The target is a DUF6908 domain-containing protein from Mariprofundus.

Target sequence: MTREERIYKRLLKVFPDLESMDIGGHRKVVNEPYMPLSMDVLADTEYGRVISIAHNYVQNGDVMADPDMQLLVSFKKQTIQGMTFQNDGLGIYQECLFFDDNGKLMVQMSLLKSLNKFLDTWTKNLIAQGFVEAAQKQEVCDAD

Starting nanobody, numbered sequentially like the target: EVQLVESGGGLVQAGGSLRLSCVASGINISDNSIAWYRQPPGNERDWVATIVGSLDLYADSVKGRFTVSRDNAKNTLYLQMNSLEPEDTATYYCWDYDNQIWGQGTLVTVSS

Backbone model:
């Protein structure tokens, strides 16, 4: 199982209806004492579905990302890989994969490996921290 | 030390097929971003195909004819080239983006 296949498997456990969600759809998983996990469906492309996942905190009334990543989801290949990384506390924004104004996929190769290694670790931590269980509990309670 | 070694080039008739290999050492090919480039005679190197994580990306000129793949057990990247045209004549190179290393190249000649 490749790194990107492991990431897919983990995130689909947290968000099992990801493929059926509409563009603009949102999920927030609360799992105290950890920062809540937010997910947004951003777009569908010929390469897959673009989502974001983020942990946010509040600093002086501002919502801060730590981190926010855009991800490319391939349901056909059952893979997820990182596109962007943002950490507002550190003033970092990195783009590895992104779409230009014409919808063409643009790639900056120098950061690809490190970004996906971070995502592998982050999603492993989400599982260990109990976000799958927290998401399931929230679905039963909210029935949204 | 990181090293990339291309092979599989040769002379082929237009409409034919070839499979190029790029054997890596000193890196794990499943973890690195590796691309195929080509340099036609008297011209600059042009991007051909890249595996980017789980994505297979192609230059417009080769879409539908070329397929990039890898065999992680052999630490090898492949370029399957079908429906070859004389314009595909070039020296083909591997490029490892993470270590910024080129292979030595393998020559492909497509005759009409």
């Amino acid at each position: 199982m490749t790194r990107e296949e492991r990431i897919y498997k983990r995130l689909l456990k947290v968000f099992p209806d990801l493929e059926s969600m509409d563009i603009g759809g949102h999920r927030k998983v609360v799992n105290e004492p950890y920062m809540p996990l937010s997910m947004d469906v951003l777009a569908d492309t010929e390469y897959g579905r673009v989502i974001s996942i983020a942990h946010n905190y509040v600093q002086n009334g501002d919502v801060m990302a730590d981190p926010d990543m855009q991800l490319l989801v391939s349901f056909k290949k059952q893979t997820i890989q990182g596109m962007t990384f943002q950490n507002d506390g550190l003033g970092i924004y990195q783009e590895c994969l992104f779409f230009d104004d014409n919808g063409k996929l643009m790639v900056q190769m120098s950061l690809l490996k490190s970004l996906n290694k971070f995502l592998d670790t982050w999603t492993k931590n989400l599982i260990a921290q109990g976000f799958v269980e927290a998401a399931q509990k929230q679905e039963v309670c909210d029935a949204d | 030390e990181v090293q990339l070694v291309e092979s599989g080039g040769g002379l082929v008739q237009a409409g034919g097929s070839l499979r190029l290999s790029c054997v890596a050492s000193g890196i794990n090919i499943s973890d690195n971003s590796i691309a195929w480039y080509r340099q036609p005679p008297g011209n600059e190197r042009d991007w051909v195909a890249t595996i980017v994580g789980s994505l297979d990306l192609y230059a417009d000129s080769v879409k539908g004819r070329f397929t990039v793949s890898r065999d992680n057990a052999k630490n090898t990247l492949y370029l399957q080239m079908n429906s070859l045209e004389p314009e595909d004549t070039a020296t083909y190179y591997c490029w490892d983006y993470d270590n910024q290393i080129w292979g030595q190249g393998t020559l492909v000649t497509v005759s009409s």

All structures and binding outcomes here are computational predictions, and none has been measured.

## Trial 1: CDR2 and CDR3

The binder replacements L57→T and Y97→R ranked far worse than the starting design, the first parent. L57 had rested against target Y47 and L105, and Y97 against target M109. No reliable pose emerged, perhaps because smaller threonine and charged arginine suited these nonpolar neighbors poorly.

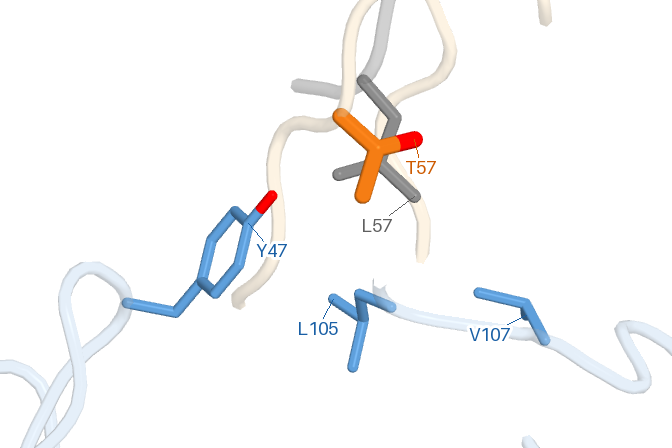
L57→T near target Y47, L105 and V107, with the old side chain gray, the new one orange and target residues blue. Dashes in these pictures mark polar contacts in a single prediction; the discussion ignores those that don't recur across predictions.

## Trial 2: CDR2 and CDR3

Together, L55→Y, D56→E and Y97→D were computed to be favorable and gave the new parent. Y55 kept leucine's contacts with target Y47 and L72, traded Q81 for L105, and hydrogen-bonded to the Y47 backbone. D97 stayed against target M109 and added a hydrogen bond to the S110 backbone. These gains may have outweighed losses that included position 56's salt bridge to target K77.

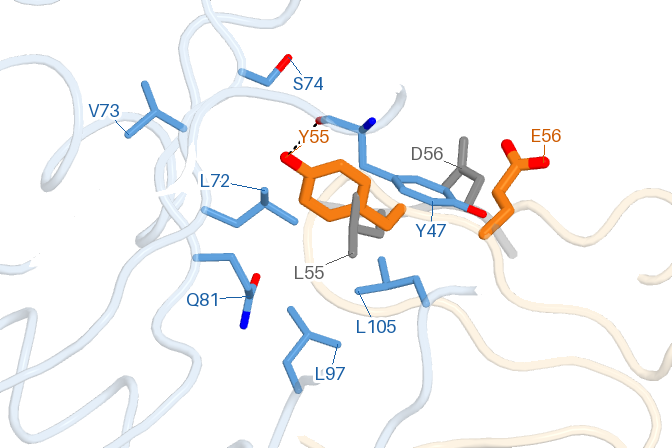
L55→Y and D56→E with target Y47, L72, Q81 and L105.

## Trial 3: CDR1 and CDR2

The calculation strongly disfavored D31→E, A35→F and L57→N, finding no dependable pose. D31 had only grazed the target, while A35 had touched target M109 and L57 had lain against L105 and V107. Phenylalanine may have crowded the methionine, or asparagine weakened the hydrophobic contact.

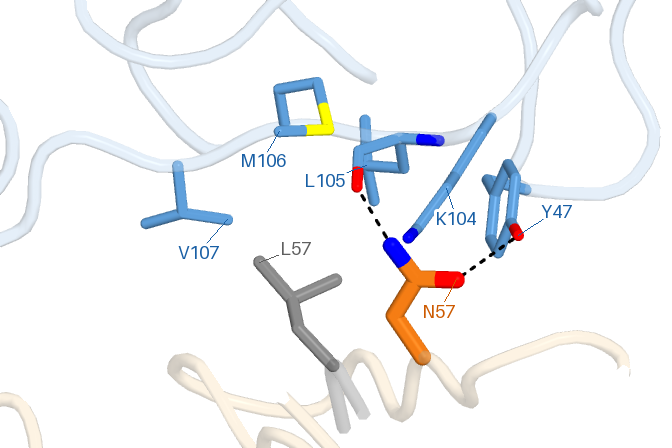
L57→N near target Y47, L105 and V107.

## Trial 4: CDR2 and CDR3

With S54→Q, L57→A and D98→Y, the nanobody was much less likely to bind, by the model, and its placement was uncertain. S54 had hydrogen-bonded with target K77 and T79, and D98 had touched K113. Longer glutamine may have disturbed those bonds, while alanine removed most of leucine's nonpolar surface.

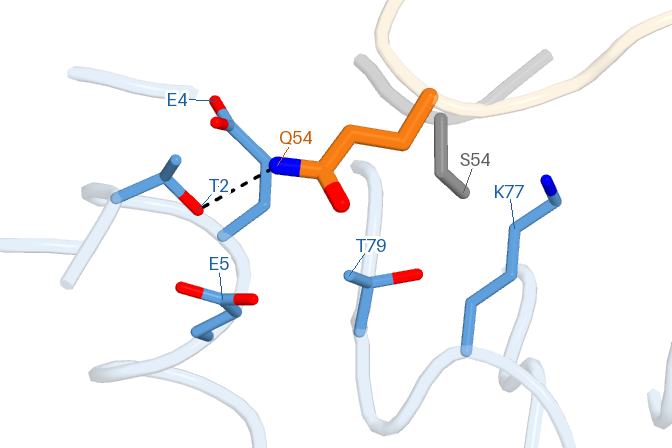
S54→Q near target E4, K77 and T79.

## Trial 5: CDR2

V52→L with S54→A ranked far below the parent. V52 had nestled among target Q81, L97, V107 and L112, and alanine lacked the hydroxyl S54 had offered to T79. Without a trustworthy pose, neither replacement could be singled out.

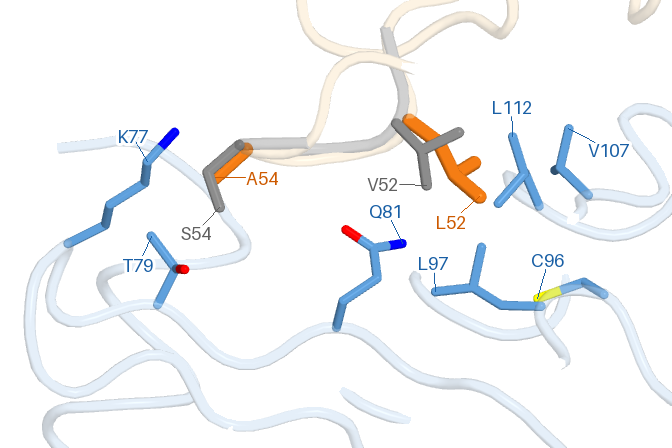
V52→L and S54→A laid onto the parent's pose, near target K77, T79, Q81 and L112.

## Trial 6: CDR1 and CDR2

N32→D, V52→T and G53→I were computed to be highly unfavorable, leaving the pose unresolved. N32 had hydrogen-bonded to target K113. Threonine brought a hydroxyl into valine's largely hydrophobic site, and isoleucine may have been too bulky where glycine had skimmed target E4 and Q81.

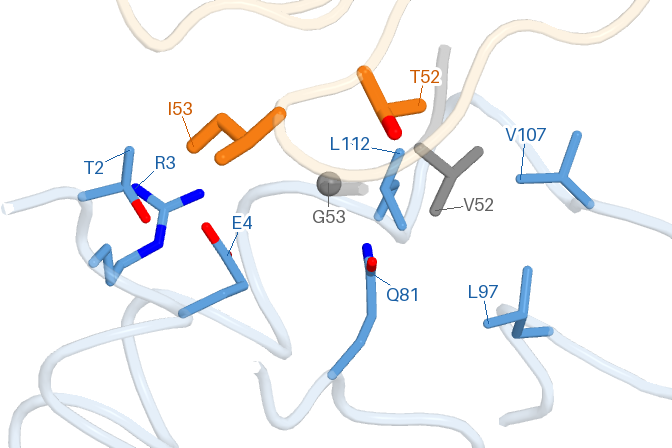
V52→T and G53→I with target E4, Q81, L97 and L112.

## Trial 7: CDR2

Pairing V52→L with G53→A also ranked far worse, with no convincing pose. Each added just one carbon, at neighboring positions near target Q81. The parent's contacts did not explain so large a drop.

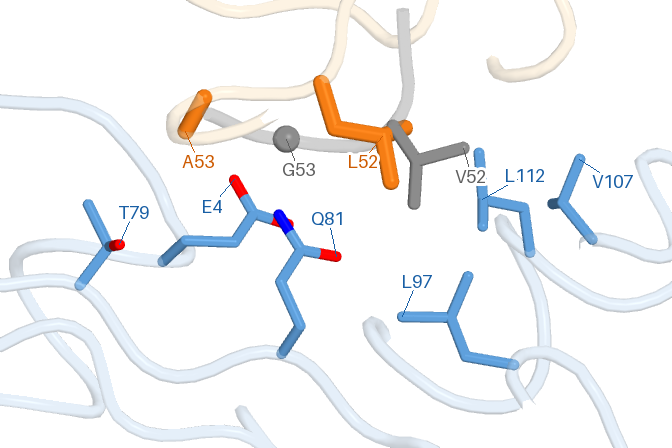
V52→L and G53→A near target E4, Q81, V107 and L112.

## Trial 8: CDR2 and CDR3

S54→Q, D97→W and D98→T were heavily disfavored by the calculation. The complex could not be placed reliably. Possible costs included serine's hydrogen bond to target T79, D97's to the S110 backbone, and the negative charge D98 had held beside K113.

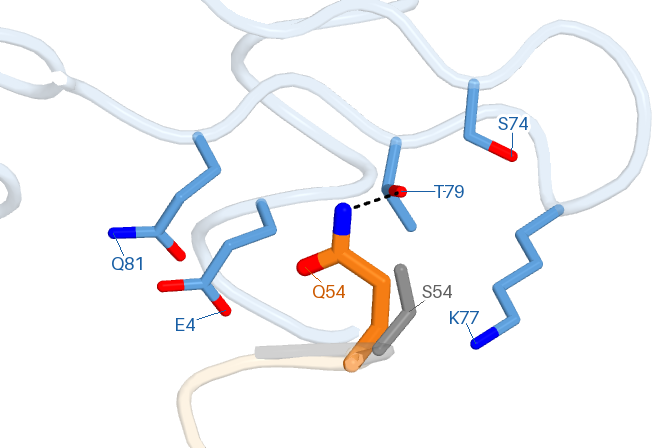
S54→Q beside target K77, T79 and Q81.

## Trial 9: CDR1 and CDR2

By the model, N32→V, S33→A and L57→F made binding far less likely. V32 lost the hydrogen bond to target K113, while A33 added V107 to serine's M109 contact. F57 met target Y47, F99 and L105, but the pose shifted and V52 left target Q81 and L97. New hydrophobic contacts apparently did not compensate.

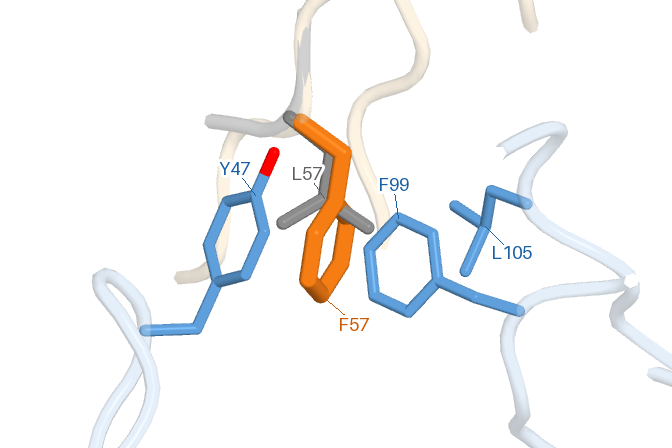
L57→F with target Y47, F99 and L105, the old binder laid onto the new pose.

## Trial 10: CDR1 and CDR2

The combination S33→A, V52→L and S54→D ranked much worse and yielded no credible pose. S33 had touched target M109. Although aspartate might seem suited to target K77, it could not donate a hydrogen bond to T79 as serine can, which may have contributed.

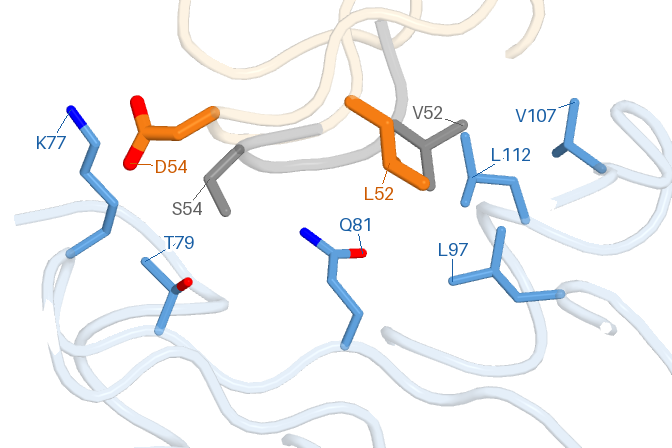
V52→L and S54→D near target K77, T79, Q81 and L112.

## Trial 11: CDR2 and CDR3

V52→M, D97→M and D98→E proved very unfavorable in the calculation, and the binder's position was indeterminate. Flexible methionine may have fitted poorly against target V107 and L112, and at position 97 it could not reproduce aspartate's hydrogen bonding. Glutamate preserved the charge near target K113.

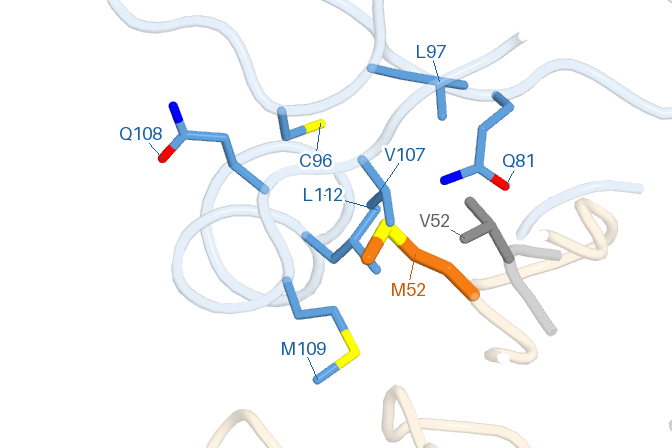
V52→M laid onto the parent's pose, among target Q81, L97, V107 and L112.

## Trial 12: CDR2 and CDR3

Y55→Q with D98→E ranked far worse. Q55 kept the hydrogen bond to the target's Y47 backbone and added one to S74, while E98 gained a salt bridge to target K117. However, the ring's packing against target Y47, L72 and L105 disappeared, as did S54's bond to T79. The new polar contacts seemingly counted for less.

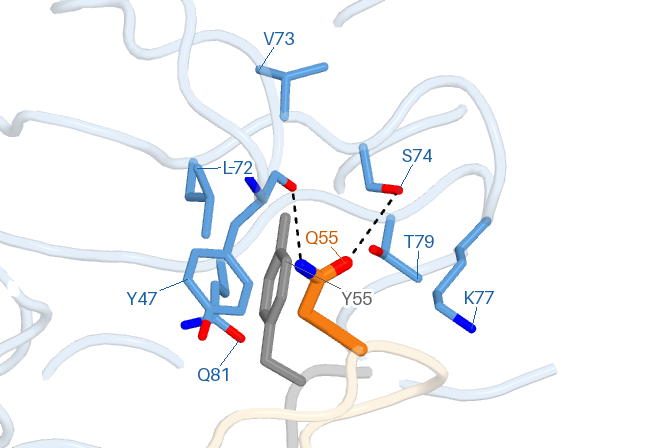
Y55→Q with target Y47, L72 and S74.

## Trial 13: CDR1 and CDR2

A variant carrying D31→Y and L57→I was much less likely to bind, by the model, and lacked a reliable pose. Isoleucine branches closer to the backbone than leucine and may have fitted target L105 and V107 differently. Equally, tyrosine may have been too large where D31 had brushed target R3 and K113.

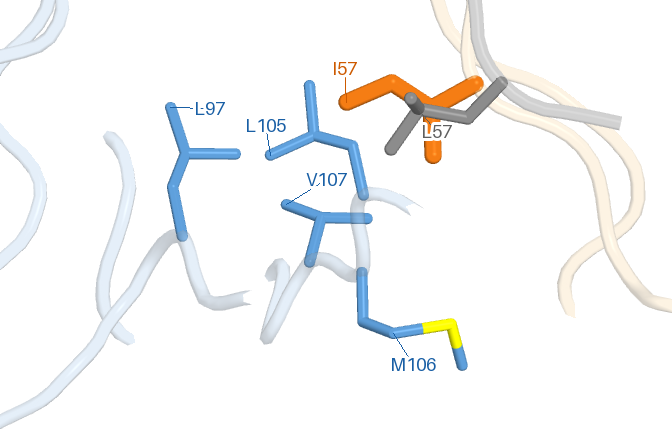
L57→I near target L105 and V107.

## Trial 14: CDR1, CDR2 and CDR3

The calculation strongly disfavored S33→A, S54→D and D97→H. A33 touched target L112 as well as M109. D54 kept its backbone bond to target K77 but lost T79, and H97 touched target M109 and S110 without aspartate's hydrogen bond. Those missing bonds plausibly contributed to the drop.

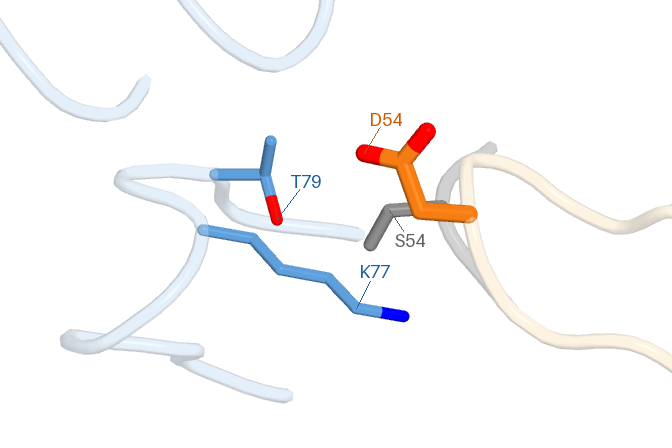
S54→D beside target K77 and T79.

## Trial 15: CDR1 and CDR2

I34→M, V52→L and G53→A ranked far better and produced the next parent. L52 retained target Q81, L97 and L112, A53 settled against target E4, and binder W47 took up the V107 contact that position 52 lost.

Only I34→M separated this design from trial 7, so it made the difference in this background. Yet neither isoleucine nor methionine steadily touched the target. Position 34 usually points into a nanobody's core, so methionine may have helped position the loops.

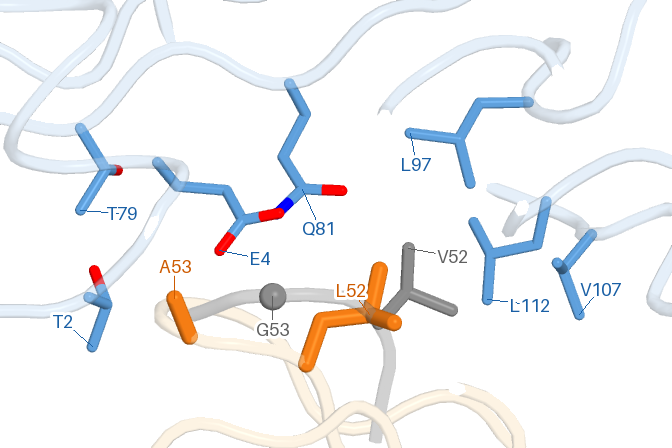
V52→L and G53→A with target E4, Q81, L97 and L112.

## Trial 16: CDR2

L57→K and A59→D were computed to be strongly unfavorable, with no dependable pose. Lysine put a charge where leucine had met target L105 and V107. A59 had scarcely reached target K104, and any attraction from aspartate was apparently insufficient.

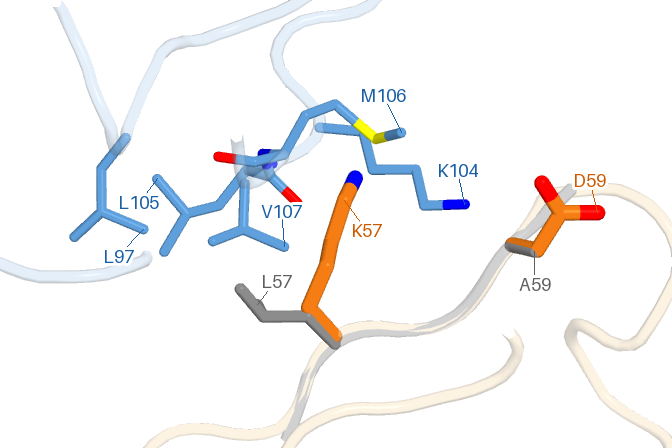
L57→K and A59→D laid onto the parent's pose, near target K104, L105 and V107.

## Trial 17: CDR2

S54→M with L57→W ranked worse, and the nanobody adopted a different pose. M54 left target K77 and T79 for L90, while W57 left L105 and V107 for F118, T121, W122 and N125. The larger side chains may not have fitted the original site.

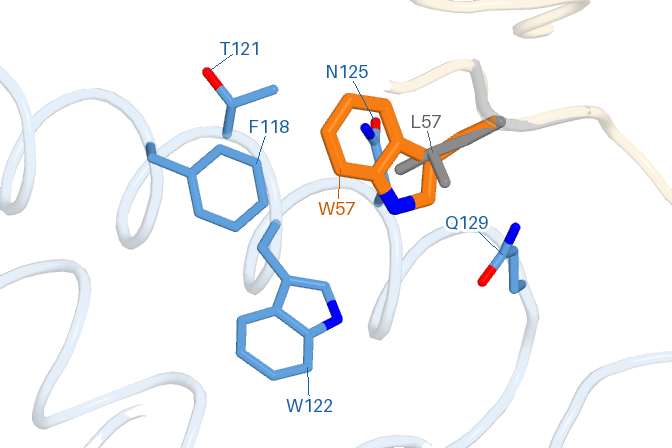
L57→W with target F118, T121, W122 and N125, the old binder laid onto the new pose.

## Trial 18: CDR1 and CDR2

D31→L and A59→S were favored by the calculation and were kept. L31 touched target T2 as aspartate had, and S59, like alanine, only grazed target K104. An uncharged side chain may suit the spot beside T2, but the contacts did not explain the gain.

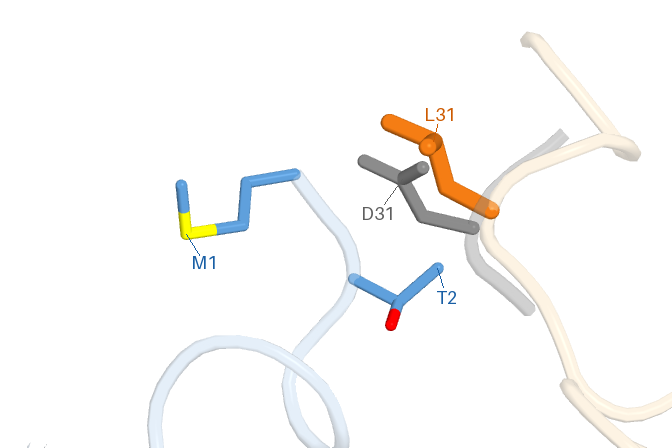
D31→L beside target M1 and T2.

## What the predictions favor

The best design came from trial 18 and ranked far better than the start, with a confidently predicted interface. It carried D31→L, I34→M, V52→L, G53→A, L55→Y, D56→E, A59→S and Y97→D.

Final sequence: EVQLVESGGGLVQAGGSLRLSCVASGINISLNSMAWYRQPPGNERDWVATILASYELYSDSVKGRFTVSRDNAKNTLYLQMNSLEPEDTATYYCWDDDNQIWGQGTLVTVSS

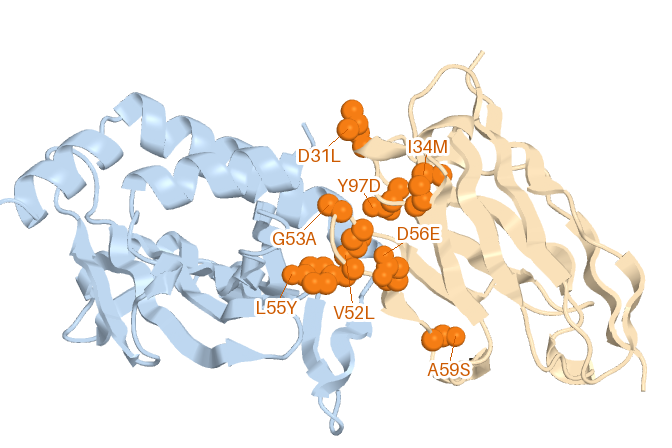
The final complex, with the target pale blue, the binder pale orange and side chains that differ from the start as orange spheres.

The predictions favor an interface centered on CDR2. Binder position 55 suits tyrosine, which both covers target Y47, L72 and L105 and bonds to the Y47 backbone. Position 57 suits leucine against target L105 and V107, and position 54 a small hydroxyl for target T79. L52 against target Q81 and L112 and A53 against E4 were favored only alongside M34.

Around this center, binder W47, T50 and D97 cover target M109, and L31 touches target T2. Polar groups serve the lysines: binder Y58 and D60 engage target K104, while binder D98 and Q100 meet target K113.

The calculations argue against replacing S54 or L57, or trading the ring at 55 for extra polar contacts. Every such variant ranked lower, although each also carried other replacements, so these preferences remain inferences.